Interviewer: The target is a four helix bundle protein from Bacteroidota: MQNFKELHIWQESMELVKEIYIITSAYPEAEKFGLVQQMRRAAVSIPSNIAEGAGRNSLLEFKRFLTISISSSNELETQLGISEMMDFIEEDVSKELQHKINILRKRVYSFIKAIDHSTNTISKT

The starting binder is a nanobody, numbered sequentially along its chain: QVQLQESGGGLVQAGGSLRLSCAVSGITVSTSAMYWYRQAPGKQRELVAIIILDGFTGYADSAKGRFTISRDNTKNTVYLQMDNLKPEDTAVYYCNAFKDDVDYWGQGTQVTVSS

Computed backbone of the complex, before any changes:
């Protein structure tokens, strides 16, 4: 029903996944099944849940999946912080990616606020 | 400053169609959450349809399959195409915009569906 590929939040989150794969390819081999795997899983979860939610025939279900995407973005941001602390990535790369996560999160929250508004407005007036 | 002007309401026979328009000024529909609500006499106002941000659309169960929300960003206008109308669709239909935590409402347009 909904073409999730037209959503900017999906498109931007897909670009974020690409960037995470690129930066984690340079991590130490010892992290291949540690931080690299965890970061890639968290990153992929963001657009995956946006797409799953957009495919549901319910605003409440869409909101539920968007909330999962936000949770995954928090996990990924934490993992970027760990990556910076361990000197796996440069401070400026970390800051750029965190900024992109914050923009994406703000856009996802805007969808949630719009859905919440629709339920709140029913009881107002 | 911000104005929402509904039009296109009227009297129609059951099974018929109407297209409502909401002309918006003062804010941009493509960066706002836009809604259609309706309120029948003695009933609570209810959501009919939503079109938000990137063009994501949603519908109340009563509207699914019969109503279509859309927008024309060049005219800064939101539409509600209502097909296969039923007497229970009789209501005042309101356009609503939500931007930066502020509500904006139109004055409503009457839709009356006769048997």
């Amino acid at each position: 029903m909904q073409n999730f590929k037209e959503l900017h939040i999906w498109q931007e989150s897909m670009e974020l996944v690409k960037e995470i794969y690129i930066i984690t390819s340079a991590y130490p081999e010892a992290e291949k099944f540690g931080l690299v795997q965890q970061m890639r899983r968290a990153a992929v979860s963001i657009p995956s849940n946006i797409a799953e939610g957009a495919g549901r025939n319910s605003l409440l279900e869409f909101k539920r999946f968007l909330t999962i995407s936000i949770s995954s973005s928090n996990e990924l941001e934490t993992q970027l912080g760990i990556s910076e602390m361990m000197d796996f990535i440069e401070e400026d790369v970390s800051k750029e990616l965190q900024h992109k996560i914050n923009i994406l999160r703000k856009r996802v929250y805007s969808f949630i606020k719009a859905i919440d508004h629709s339920t709140n407005t029913i009881s107002k007036t | 400053q911000v104005q929402l002007q509904e039009s296109g309401g009227g009297l129609v026979q059951a099974g018929g169609s109407l297209r409502l328009s909401c002309a918006v000024s003062g804010i941009t529909v493509s960066t706002s959450a836009m809604y259609w609500y309706r309120q029948a006499p003695g009933k609570q106002r209810e959501l009919v349809a939503i079109i938000i941000l990137d063009g994501f659309t949603g519908y109340a169960d009563s509207a699914k399959g019969r109503f279509t929300i859309s927008r024309d960003n060049t005219k800064n206008t939101v539409y509600l195409q209502m097909d296969n109308l039923k007497p229970e669709d009789t209501a005042v239909y309101y356009c609503n915009a939500f931007k930066d935590d502020v509500d904006y409402w139109g004055q409503g347009t009457q839709v009356t569906v006769s048997s």

Designer: All structures and binding effects here are predictions from computer-built interfaces, not measurements.

Interviewer: The first step combines D54M and F56N in the binder's CDR2 with N96E in CDR3. What happens?

Designer: It comes out far behind in the prediction, with no reliable placement on the target. Originally, D54 hydrogen-bonds to target H8, N96 to target H117, and F56 lies against target Q2, A54, L59, F62 and F111. Losing that ring from a largely hydrophobic patch is plausibly costly, but the three mutations can't be separated.

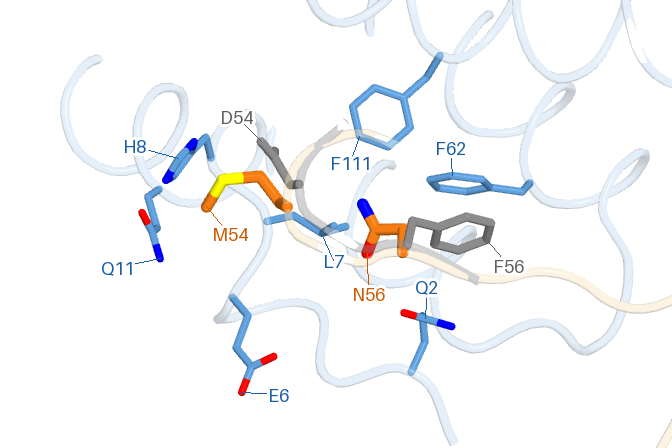
F56N and D54M are overlaid on the parent's pose near target L7, H8, F62 and F111, with old side chains gray, new ones orange and target residues blue. Each close-up shows one of several predicted models, with close polar atoms joined by dashes; the text counts only contacts that most of the models share.

Interviewer: What about T57N alone, in CDR2?

Designer: That is a poorer predicted binder. Asparagine keeps both the backbone and side-chain hydrogen bonds to target Q2, so the local contacts don't explain it. Elsewhere, binder framework residue R45 loses touch with target T125.

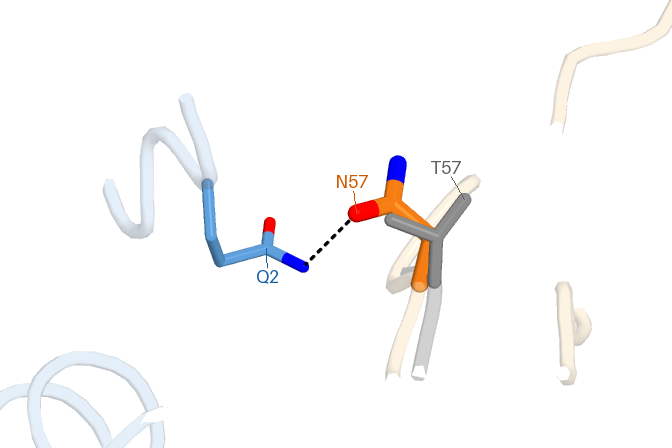
T57N is shown beside target Q2.

Interviewer: And A33I and Y35E in CDR1, with I50F in CDR2?

Designer: The prediction puts it far behind and finds no dependable pose. In the parent sequence, A33 only grazes target A114, Y35 hydrogen-bonds to that residue's backbone and rests on target H117 and S118, and I50 meets target L59. Extra bulk could crowd this surface, and glutamate may poorly replace the tyrosine.

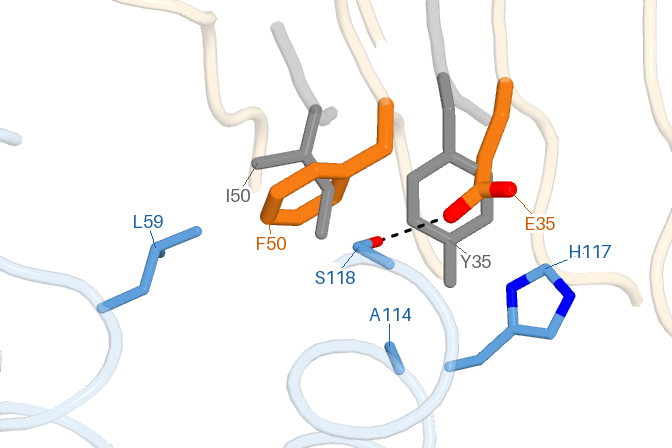
Y35E and I50F appear with target L59, A114, H117 and S118.

Interviewer: How do L53M and G58F in CDR2 fare with D103P in CDR3?

Designer: They come out ahead in the prediction, and this becomes the parent sequence. Binder G58 hardly reached target L59, whereas F58 lies against both S58 and L59. M53 keeps target F111 but loses S110. P103 gives up a hydrogen bond to target H117, while binder D101 gains one. The added aromatic surface is a plausible cause, though no mutation is isolated.

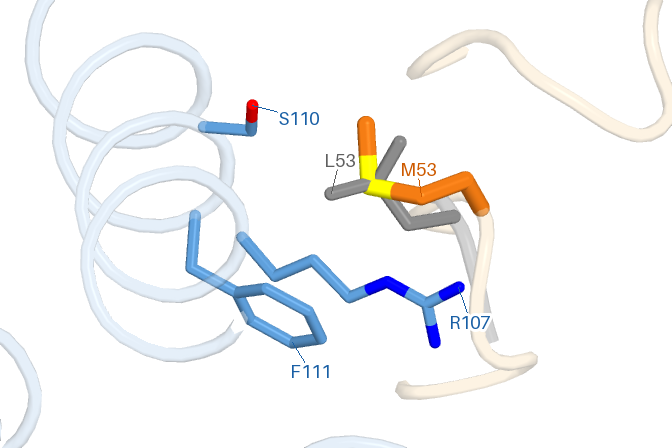
L53M is shown with target R107, S110 and F111.

Interviewer: Next come I50S and D54I in CDR2, and F98T in CDR3.

Designer: This is a far poorer predicted binder, without a trustworthy pose. Serine and threonine shrink the side chains that cover target L59 and H117, respectively. Isoleucine cannot make D54's hydrogen bonds to target H8 and the I9 backbone. Any of these losses could matter.

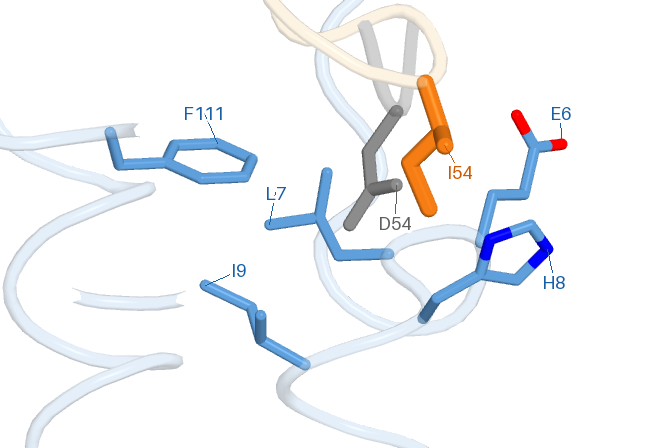
D54I is overlaid on the parent's pose near target L7, H8, I9 and F111.

Interviewer: What do Y35K, I52T and D54G do?

Designer: Together they fall far behind in the prediction. K35 still touches target S118 but loses the hydrogen bond to the A114 backbone. T52, in CDR2, keeps target F111 and loses A114. G54 just brushes target L7, with none of aspartate's hydrogen bonds. The interface seems to lose polar anchors and packing at once.

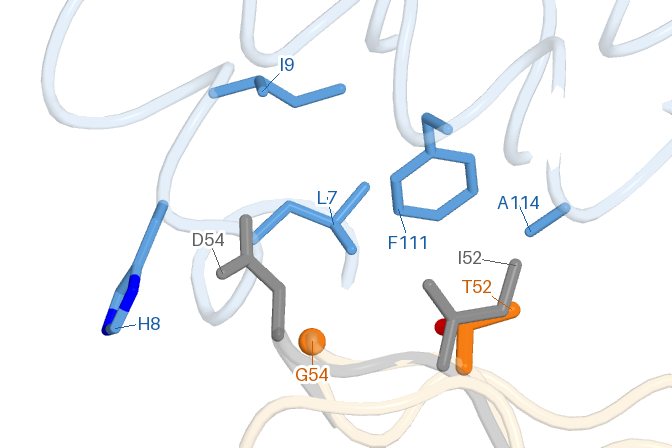
D54G and I52T appear with target L7, H8, I9, F111 and A114.

Interviewer: And T57V by itself?

Designer: It comes out about level in the prediction, so the parent sequence stays. Binder position 57 now holds target Q2 through its backbone alone, and valine does the same. The threonine hydroxyl appears dispensable here.

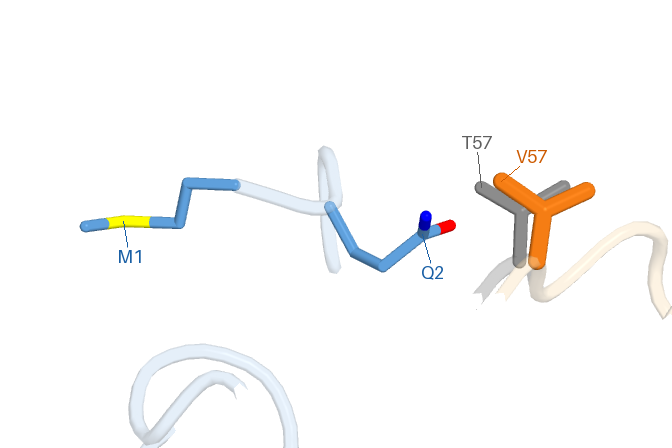
T57V is shown beside target M1 and Q2.

Interviewer: What about Y35A, I50L and F98Y?

Designer: That combination is a poorer predicted binder. L50 keeps target L59 and adds S118, while Y98 extends from target H117 to K113 and A114. However, A35 loses tyrosine's hydrogen bond and packing, and binder D101 loses its bond to target H117. Those losses may outweigh the new contacts.

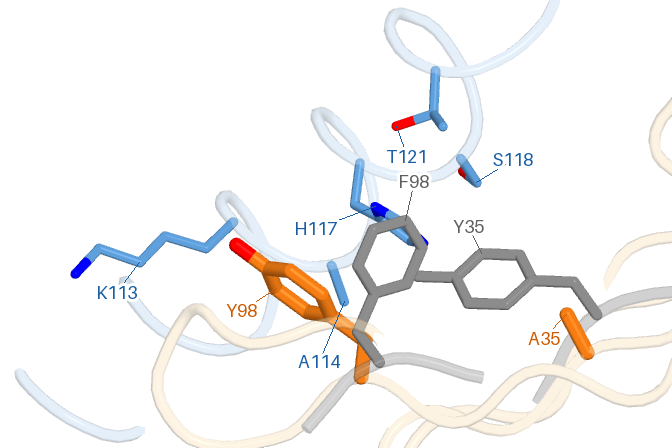
F98Y and Y35A appear with target K113, A114, H117, S118 and T121.

Interviewer: How does I52L fare?

Designer: It comes out ahead in the prediction and joins the parent sequence. Isoleucine touches target F111 and A114, while leucine touches F111 and F62. Branching farther from the backbone may let it fit those two rings better. Its neighbors adjust too: binder F56 trades target F62 for N3 and F4, binder F58 gains F62, and D54 loses target I9 and F111.

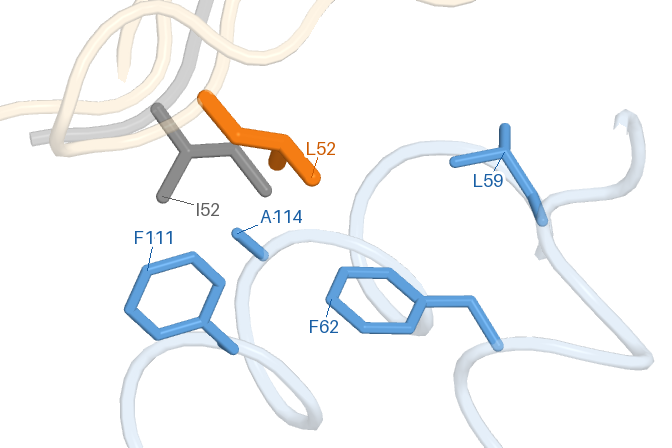
I52L is shown with target L59, F62, F111 and A114.

Interviewer: What does T57N do in this background?

Designer: Predicted binding is essentially unchanged, and the mutation isn't kept. The backbone hydrogen bond to target Q2 persists. Since the same mutation fell behind earlier, its effect seems to depend on the surrounding sequence.

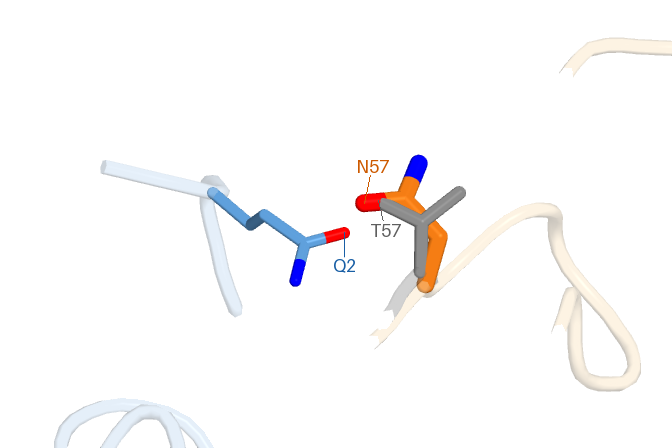
T57N appears next to target Q2.

Interviewer: And G55N, in CDR2?

Designer: It gives a better predicted binder and is carried forward. Both glycine and asparagine only skim target Q2, so contacts don't explain the gain. Asparagine can adopt turn shapes that usually suit glycine and might steady the loop, but that is conjecture.

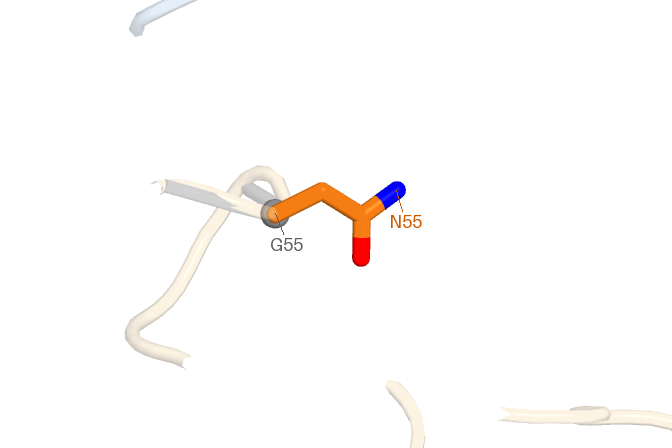
G55N is shown with no target residue close enough to draw.

Interviewer: What happens with T57Y?

Designer: The prediction places it behind the parent sequence. Tyrosine keeps the backbone bond to target Q2 and adds packing there, but binder F56 leaves target N3 and F4 for F62. The bulky ring may disturb its neighbor, at a cost that new contacts with target H117 don't repay.

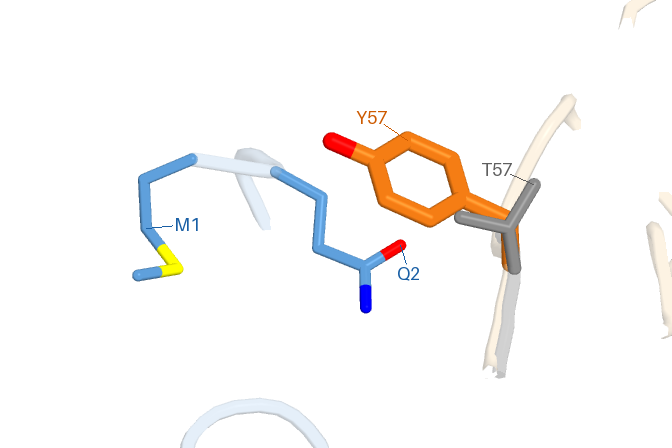
T57Y is shown beside target M1 and Q2.

Interviewer: What about going back with L52I?

Designer: The reversal is a poorer predicted binder. Position 52 swaps target F62 for A114, and binder F56 moves off target N3 and F4 onto F62 and F111. This largely mirrors the earlier change, supporting the idea that leucine helps arrange the whole aromatic cluster.

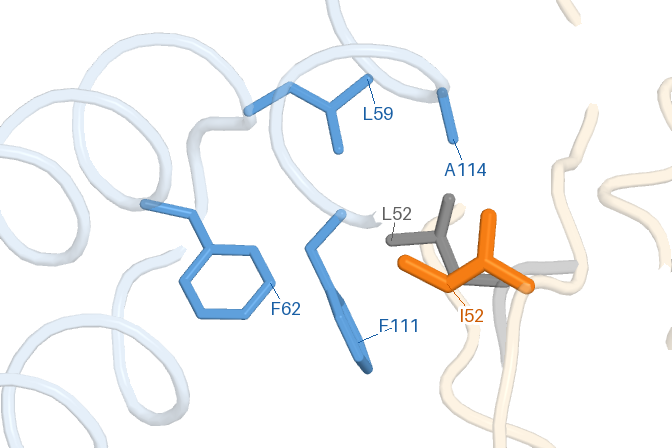
L52I appears with target L59, F62, F111 and A114.

Interviewer: And D101N, in CDR3?

Designer: It roughly ties in the prediction, so D101 stays. Aspartate forms a salt bridge with target K113, while neutral asparagine hydrogen-bonds to target H117 instead. One polar contact may compensate for the other, so the charge doesn't look essential.

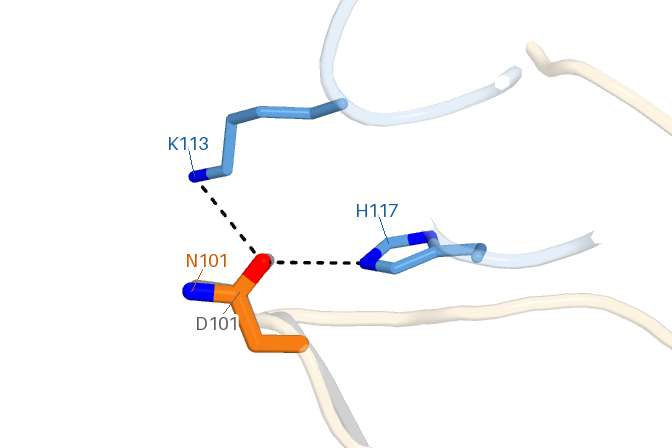
D101N is shown with target K113 and H117.

Interviewer: How about L52R with N96K and P103G?

Designer: That variant comes out far behind in the prediction, and its pose shifts. R52 leaves target F62, touches F111 and A114, and hydrogen-bonds to the S110 backbone. K96, replacing an asparagine that grazed target T121, bonds to the H117 backbone. Position 103 still has no lasting contact, and binder M53 loses target S110 and F111. A charge among aromatic rings is a likely problem, though it isn't isolated.

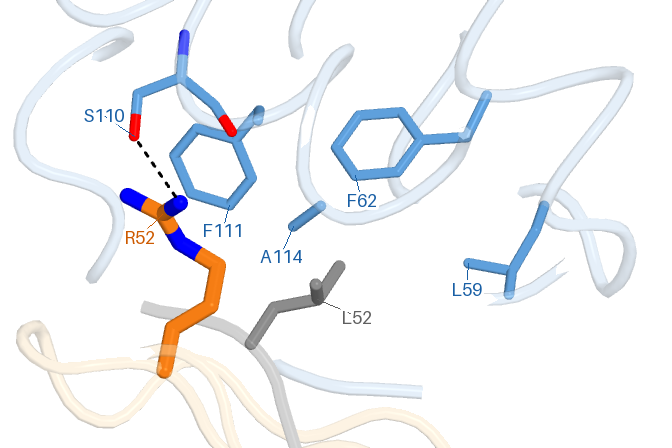
L52R appears with target L59, F62, S110, F111 and A114.

Interviewer: What does F56E do alone?

Designer: It makes a far poorer predicted binder, with no credible placement. Binder F56 lies against target Q2, N3, F4, L7 and A54. Glutamate removes the ring and brings a charge to a partly hydrophobic pocket, which probably explains why one mutation does so much damage.

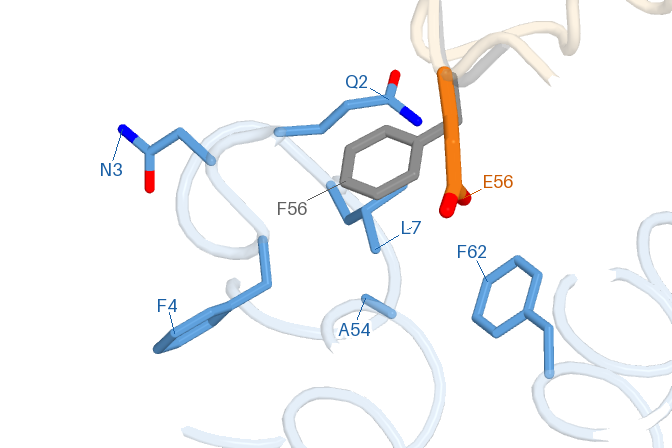
F56E is overlaid on the parent's pose near target Q2, N3, F4, L7 and A54.

Interviewer: And Y35V, F56M and D101L together?

Designer: They land far behind in the prediction. V35 loses the bond to the target A114 backbone and scarcely reaches S118. M56 keeps target Q2, L7 and A54 and gains F62, but loses N3 and F4. L101 gives up the salt bridge to target K113. Being hydrophobic apparently isn't enough, though the blame can't be assigned to one mutation.

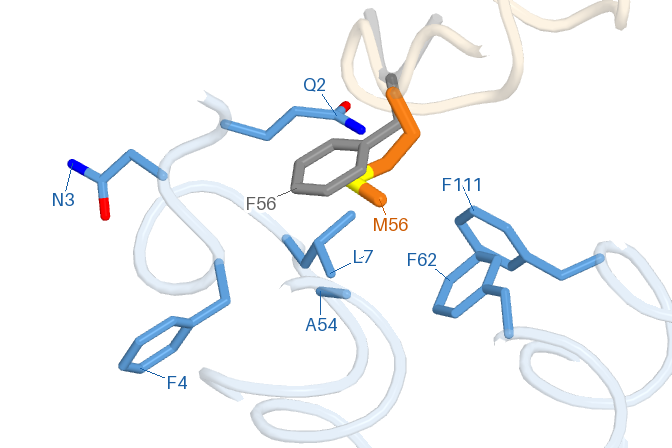
F56M is shown with target Q2, N3, F4, L7, A54 and F62.

Interviewer: Which design is best overall?

Designer: The one carrying I52L, L53M, G55N, G58F and D103P. It is a far better predicted binder than the start, with a confidently modelled interface.

Its sequence is: QVQLQESGGGLVQAGGSLRLSCAVSGITVSTSAMYWYRQAPGKQRELVAIILMDNFTFYADSAKGRFTISRDNTKNTVYLQMDNLKPEDTAVYYCNAFKDDVPYWGQGTQVTVSS

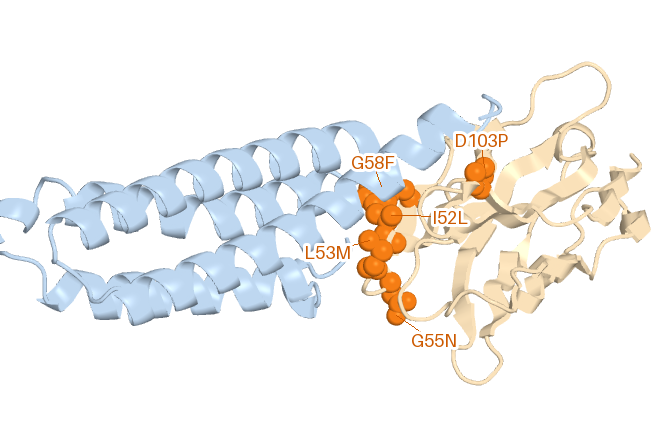
The final complex shows the target in pale blue, the binder in pale orange and the side chains changed from the start as orange spheres.

Interviewer: So what does this target want from a binder?

Designer: The predictions favor a well-fitted hydrophobic CDR2. The clearest cases are binder L52 against target F62 and F111, and F56 against target Q2, N3, F4, L7 and A54. Binder I50 and F58 cover target L59, and M53 meets target S110 and F111, though those choices are never tested singly.

They also favor keeping binder D54 bonded to target H8 and Y35 bonded to the target A114 backbone. Every variant replacing either falls behind, although always with other mutations present. Binder F98 rests on target H117, and framework residues Y37, L47 and W105 cover target S118 and T121. Binder position 101 accepts aspartate or asparagine, position 57 tolerates small side chains in the later backgrounds, and asparagine beats glycine at 55 for unclear reasons.

The predictions argue against a negative charge at binder position 56, tyrosine at 57 and, less certainly, arginine at 52. They also discourage trading away the polar anchors or the aromatic fit for extra contacts elsewhere.